User: The target is the hemerythrin HHE cation binding domain-containing protein from Sphingomonas palmae.

Target sequence: MHDDHDRVHSLVAALRDQLGSDGPACAVTFARLRWSLTSDLLRHMALERLLLSRLQNTRDLRERCDQDERTFREHVARWPACAMQTRWHEYRSEFTAVLRLIEARLQFEQARRLTAAAPVGEVQRRSA

Starting nanobody, numbered sequentially along its chain: EVQLVESGGGLVQAGGSLRLSCVASGIDLEFSNLAWYRQPPGNERDWVATILVGITSYADSVKGRFTVSRDNAKNTLYLQMNSLEPEDTATYYCWDYENDIWGQGTLVTVSS

The predicted pose of the binder on its target:
């Protein structure tokens, strides 16, 4: 979990560095980073969804996770390589917002872990 | 301070249409991750639609009938609801994901 966060944060930072005003700084590097982000993030979200499904009273948390995944998957579907090359400024604006979404998601997950230091099972054990 | 104010709800017959508005202040709507939710009477809130820049997504129950859109000049989010069914009866809320701010809601009642 923490290793996934660090890796995704590093990918986001590297992708931000690639976003030039008229194109990526290096097209090959940008393509590789995009593939890595997509793979790592979708894997991370699938794991998060699985972990939340095993805990009680996580409906709102699962819904927030589902919202982020829906938005990210739709973004990926909208922007095959030919579309982003043709409409770079539109893509860059949208991808910048998506990167903010991902960062906010990771911060939310980190804060939740601190706030939910007593997960449902531990709370029940303590209450009982 | 971020505020969201919904309006446009009311009573409509099944098969009818309504357009809901959510006026935002304190944020730039163009780059905000915003959603419409609804709470049917006696039930929990259910997701309806999400918009982020040009990205839109819809719950399966409303696809093809509802359209989310944004007017950046008015800083307003819209939900166009067509072919309304009694099951669409709910209080509709707009939500700012990043600030975790909800509007007060606007009631939609669809009569059979």
């Amino acid at each position: 979990m923490h290793d996934d966060h660090d890796r995704v944060h590093s990918l986001v930072a590297a992708l931000r560095d690639q976003l030039g005003s008229d194109g990526p700084a290096c097209a090959v590097t940008f393509a590789r980073l995009r593939w890595s982000l997509t793979s790592d993030l979708l894997r991370h979200m699938a794991l998060e969804r699985l972990l939340l499904s095993r805990l009680q009273n996580t409906r709102d948390l699962r819904e927030r996770c589902d919202q982020d995944e829906r938005t990210f998957r739709e973004h990926v579907a909208r922007w095959p390589a030919c579309a982003m090359q043709t409409r770079w400024h539109e893509y860059r604006s949208e991808f910048t917002a998506v990167l903010r979404l991902i960062e906010a998601r990771l911060q939310f997950e980190q804060a939740r872990r601190l706030t939910a230091a007593a997960p449902v099972g531990e709370v029940q054990r303590r209450s009982a | 301070e971020v505020q969201l104010v919904e309006s446009g709800g009311g009573l409509v017959q099944a098969g009818g249409s309504l357009r809901l508005s959510c006026v935002a202040s304190g944020i730039d709507l163009e780059f905000s991750n915003l959603a419409w939710y609804r709470q049917p009477p006696g039930n929990e809130r259910d997701w309806v639609a999400t918009i982020l820049v040009g990205i839109t997504s819809y719950a399966d129950s409303v696809k093809g009938r509802f359209t989310v859109s944004r007017d950046n000049a008015k800083n307003t989010l819209y939900l166009q609801m067509n072919s309304l069914e009694p099951e669409d009866t709910a209080t509709y809320y707009c939500w700012d994901y990043e600030n975790d701010i909800w509007g007060q809601g606007t009631l939609v009642t669809v009569s059979s």

All structures here, and all verdicts on whether binding rises, falls or holds steady, are computed rather than measured.

What does the replacement E98N do in the binder's CDR3?

Model: It is predicted to weaken binding greatly. E98 forms a salt bridge with the target's R100, and with the shorter, neutral asparagine the model finds no reliable way to place the binder. The starting design probably depends on that charge pair.

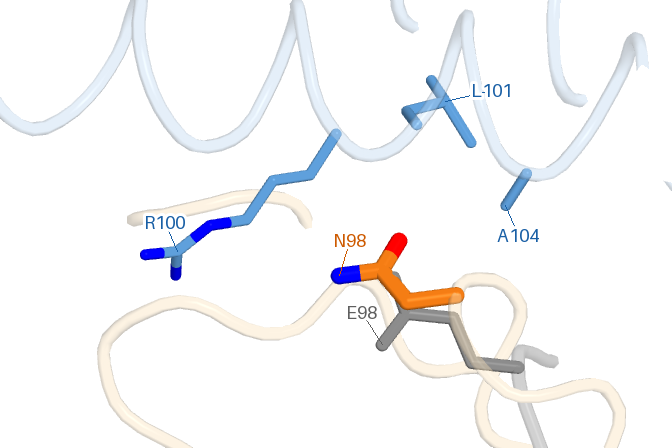
E98N near target R100, L101 and A104, with the old side chain gray, the new one orange and target residues blue. Only one of the repeated predictions is pictured each time, with dashes for its possible hydrogen bonds; a bond that most other predictions lack is treated as absent in the text.

User: What about S32Y, in CDR1?

Model: The modelled interaction gets weaker. S32 has no steady contact with the target, and tyrosine leaves the binding pose uncertain. The ring may be too bulky here, though no lost contact explains the result.

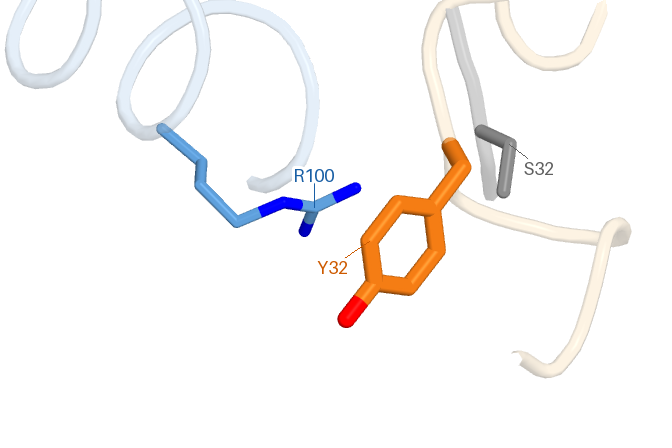
S32Y, shown with target R100.

User: How does E98D fare?

Model: It is far inferior by the score, with no dependable pose. Aspartate keeps the negative charge but is one carbon shorter, so the bridge to target R100 may need glutamate's reach.

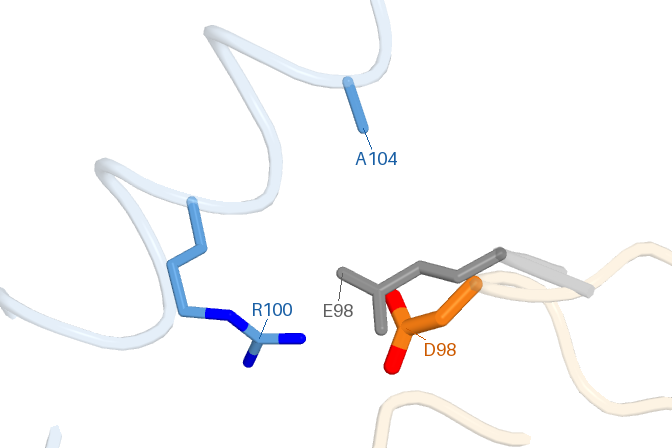
E98D laid onto the earlier design's pose, with target R100 and A104.

User: And I55T, in CDR2?

Model: Predicted binding weakens. I55 rests against the target's T71, E74, H75 and E94, and with threonine the placement becomes unclear. Threonine is smaller and more polar, so it likely covers less of that surface.

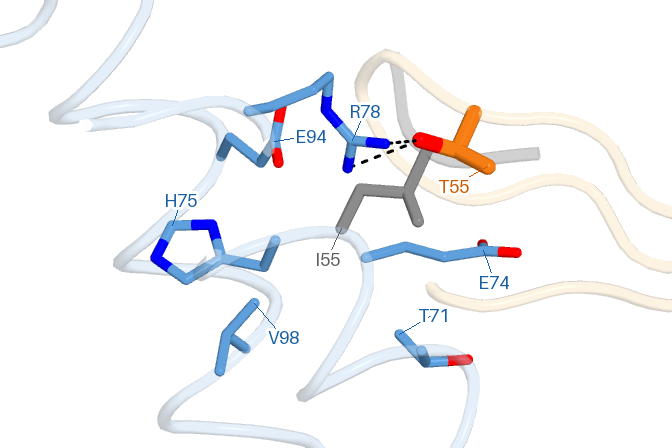
I55T among target T71, E74, H75, R78, E94 and V98.

User: What happens next door with G54M?

Model: This replacement is inferior by the score. The backbone of G54 hydrogen bonds to the target's R78, whereas the methionine variant has no well-defined pose. A greasy side chain may sit poorly in these charged surroundings.

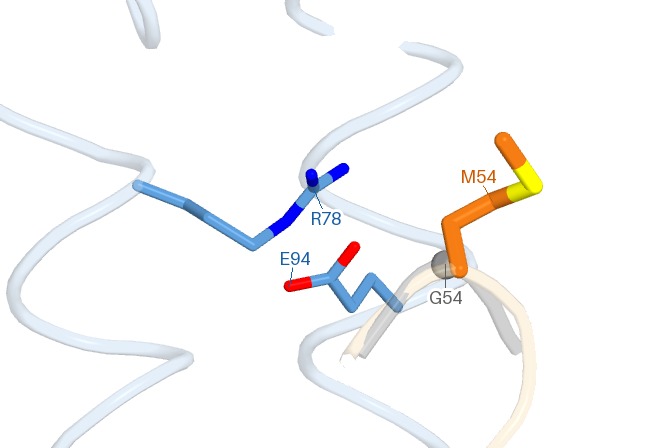
G54M beside target R78 and E94.

User: What does I55L do?

Model: The modelled interaction weakens, and the binder can no longer be positioned with confidence. Leucine matches isoleucine in size but branches farther from the backbone, which suggests that shape matters for packing around target T71 and H75.

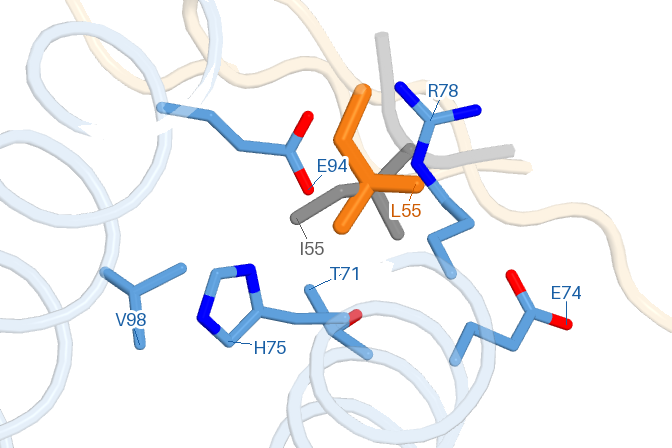
I55L with target T71, E74, H75, R78, E94 and V98.

User: How about F31G, in CDR1?

Model: It is predicted to strengthen binding and becomes the running best. Position 31 hydrogen bonds to target R100 through its backbone, and glycine preserves that bond. Elsewhere, binder N33 gains a hydrogen bond to target T71, binder Y37 gains one to target E63, and binder I55 now lies against target R78, while binder E44 stops packing against target R59. Removing the ring may let the loop, and the binder with it, settle more comfortably.

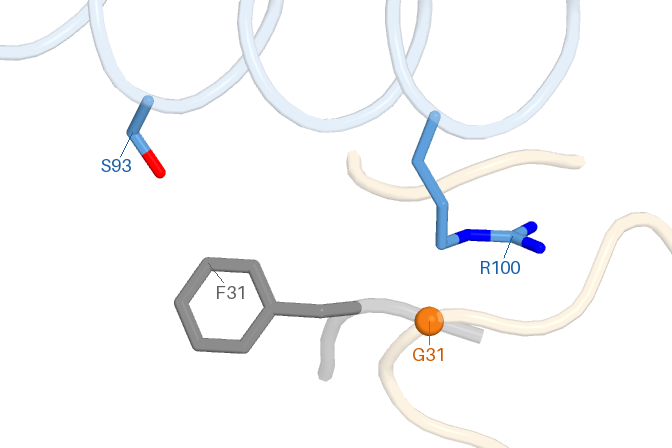
F31G near target S93 and R100.

User: With G31 in place, what does G54P do?

Model: The modelled interaction gets much weaker. In place of glycine's backbone bond to target R78, there is no trustworthy pose at all. Proline restricts the backbone and may distort this CDR2 turn.

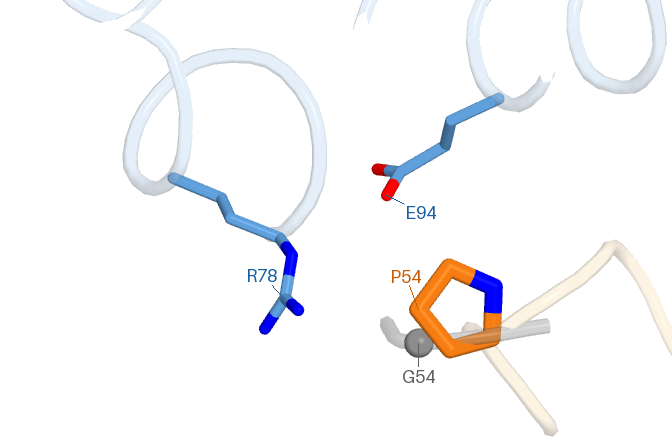
G54P next to target R78 and E94.

User: And E98N on this running best?

Model: It is again far inferior by the score. The salt bridge to target R100 is given up, and the binder's position is unresolved. G31 evidently does not make up for that loss.

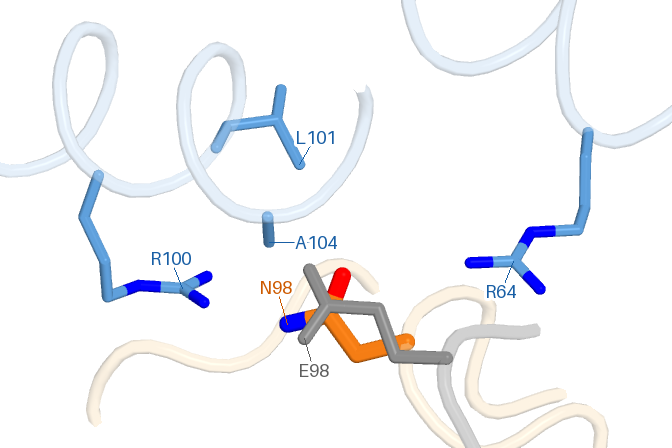
E98N laid onto the earlier design's pose, with target R64, R100, L101 and A104.

User: What comes of D28T, in CDR1?

Model: It is predicted to weaken binding, although neither residue makes steady contact with the target. The binder loses the hydrogen bonds from N33 to target T71 and from Y37 to target E63, along with T50's packing against target Q67. The effect appears indirect, perhaps through the shape of CDR1.

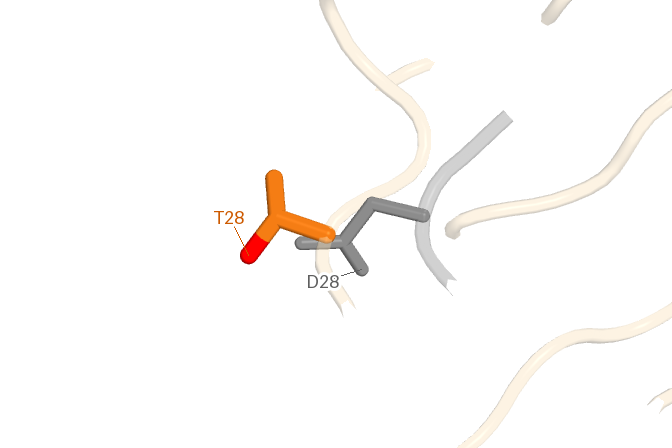
D28T, with no target residue close enough to be drawn.

User: What about E98R?

Model: Predicted binding falls sharply, and no convincing pose emerges. The replacement puts a positive charge where glutamate pairs with target R100, probably turning attraction into repulsion.

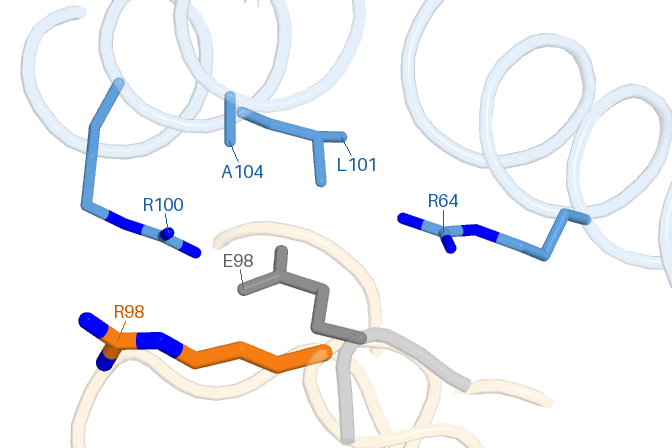
E98R laid onto the earlier design's pose, with target R64, R100, L101 and A104.

User: How does Y97R fare, also in CDR3?

Model: The modelled interaction gets stronger, so Y97R joins F31G in the running best. Tyrosine lies against the target's R64, Q67 and D68 and hydrogen bonds to D68. Arginine instead forms a salt bridge with D68, though it also approaches the positive target R105.

The framework's contacts shift too. Binder D46 gains a salt bridge to target R59 while nearing the like-charged target E63, and binder W47 meets target Q67. Binder N33 loses its contacts with target T71 and L101, and binder Y37 its bond to target E63. The new charge pairs plausibly outweigh these costs.

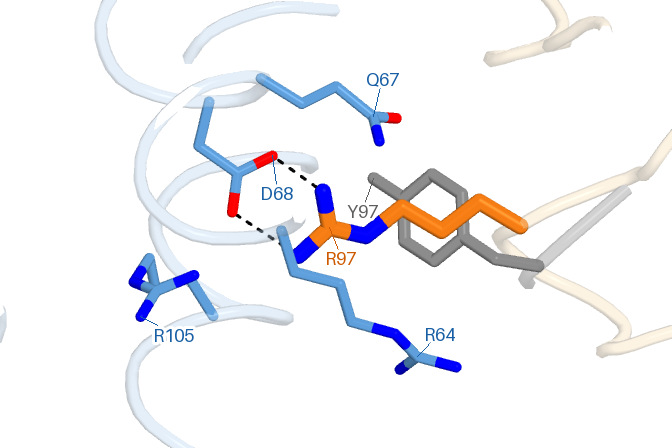
Y97R, with the old binder laid onto the new pose, near target R64, Q67, D68 and R105.

User: With R97 present, what does E98Q do?

Model: The modelled interaction is about unchanged, and the running best stays. Glutamine has no steady target contact, so the bridge to target R100 disappears, as does binder G31's backbone bond to that residue. R97's pairing with target D68 may now anchor CDR3 well enough on its own.

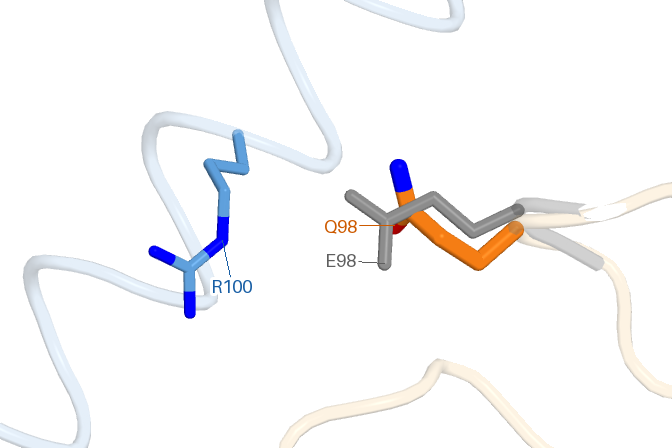
E98Q, shown with target R100.

User: And E98G?

Model: It is roughly equal by the score and is not kept. Glycine makes no lasting contact either, and the same two links to target R100 are lost. Tolerance of a missing side chain supports the idea that this design no longer needs E98.

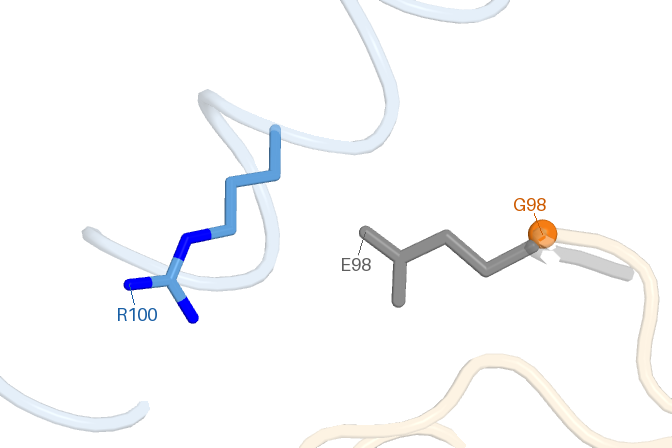
E98G, shown with target R100.

User: What happens with G54L?

Model: It is predicted to weaken binding substantially. Glycine's backbone bond to target R78 gives way to leucine only grazing target R78 and E94. The binder's D60 also loses a salt bridge to target R70, although binder D46 moves clear of target E63. As with methionine, a nonpolar side chain seems to offer these charged neighbors little.

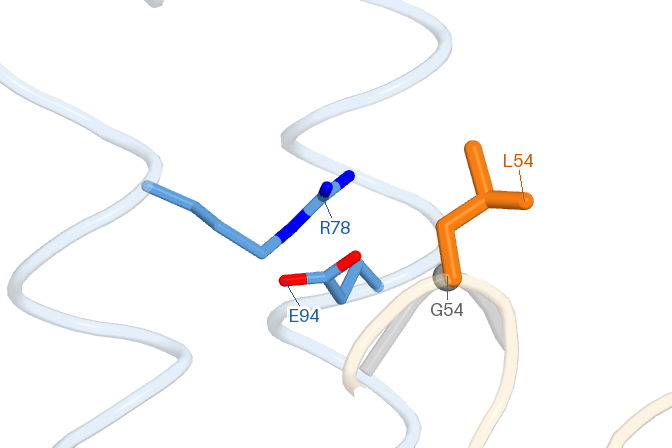
G54L beside target R78 and E94.

User: What does E98N do alongside G31 and R97?

Model: This time it is superior by the score and enters the running best. Asparagine trades the bridge to target R100 for packing against target A104, and binder R97 gains a backbone hydrogen bond to target R64. Two like-charge encounters vanish, binder R97 with target R105 and binder D46 with target E63, though the bridge from binder D60 to target R70 goes too.

Only Y97R separates this round from the previous E98N round, so the benefit depends on R97. Since glutamine and glycine bring no gain, asparagine's particular fit probably matters beyond the removal of charge.

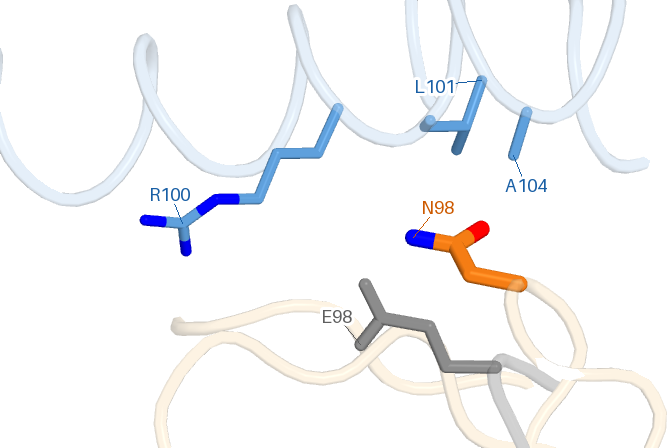
E98N near target R100, L101 and A104.

User: How does S32Y fare in this design?

Model: The modelled interaction becomes far weaker. Serine still has no steady contact, and tyrosine merely brushes target R100. Binder S57 gains packing against target R70. Binder R97 packs against target R64 but loses its backbone bond there and nears target R105 again, while binder N98 leaves target A104. The bulky ring seems to unsettle CDR3 for little return.

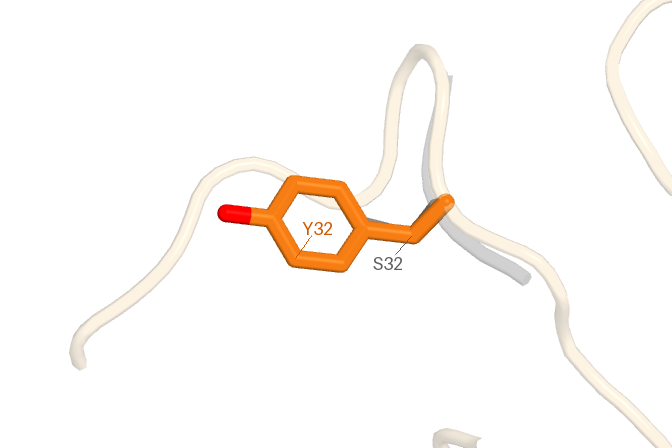
S32Y, with no target residue near enough to be drawn.

User: And I55L on the same running best?

Model: A large drop in binding is predicted. Leucine keeps contact with target E74, H75 and E94 but exchanges T71 for R78. In CDR3, R97 loses hydrogen bonds to target R64 and Q67, and N98 loses target A104. The altered branching may shift how the whole binder sits.

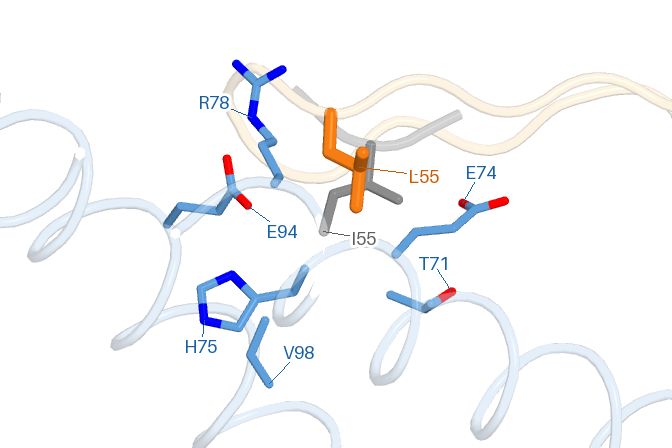
I55L among target T71, E74, H75, R78, E94 and V98.

User: What does G54R do?

Model: It is predicted to strengthen binding and is carried forward. Glycine's backbone bond to target R78 is replaced by a salt bridge from arginine to target E90. Binder N33 gains a hydrogen bond to target D68 and binder I55 packs against target R78, while the bonds from binder Y37 to target Q67 and from binder R97's backbone to target R64 are lost. So position 54 has room for a long side chain, and the likely difference from methionine and leucine is a charged tip that finds a partner.

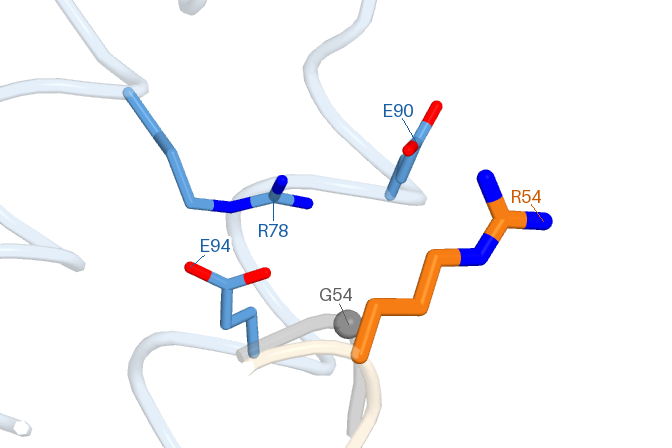
G54R with target R78, E90 and E94.

User: Which design is best overall?

Model: The one carrying F31G, G54R, Y97R and E98N. It is far superior to the start by the score, and its interface is predicted with confidence.

Final sequence: EVQLVESGGGLVQAGGSLRLSCVASGIDLEGSNLAWYRQPPGNERDWVATILVRITSYADSVKGRFTVSRDNAKNTLYLQMNSLEPEDTATYYCWDRNNDIWGQGTLVTVSS

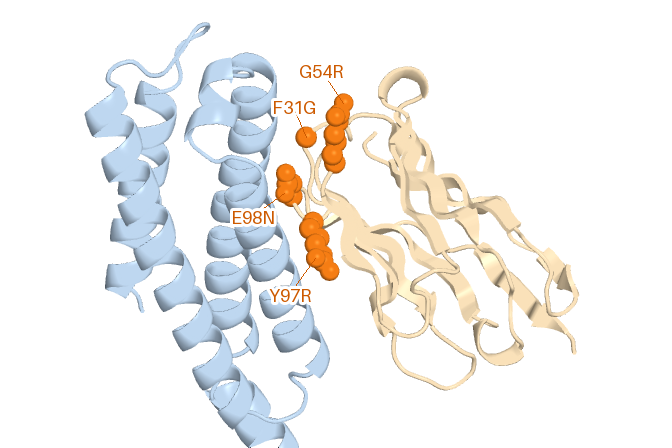
The whole final complex, with the target pale blue, the binder pale orange and the side chains that differ from the start as orange spheres.

User: What does this target want from a binder?

Model: The predictions favor close packing on its helices, supported by well-placed charge pairs. In the binder's CDR2, L52 covers target T71, A97 and V98, V53 meets target E94, and I55 spans target T71, E74, H75, R78 and E94. Isoleucine is preferred at 55 over both leucine and threonine.

Arginine is favored at binder positions 54 and 97, where it reaches target E90 and D68. The framework contributes as well, with E44, R45 and D46 engaging target R59 and W47 lying against target Q67. Binder W95 rests on target R64, and binder N33 contacts target D68 and L101, though none of these six positions is tested by replacement.

Binder position 98 depends on its neighbor: the predictions favor glutamate, bridging to target R100, beside Y97, but asparagine, packing against target A104, beside R97. In CDR1 they favor glycine at 31, serine at 32 and aspartate at 28. They disfavor tyrosine at 32, threonine at 28, methionine, leucine or proline at 54, and giving up E98 while position 97 is still tyrosine.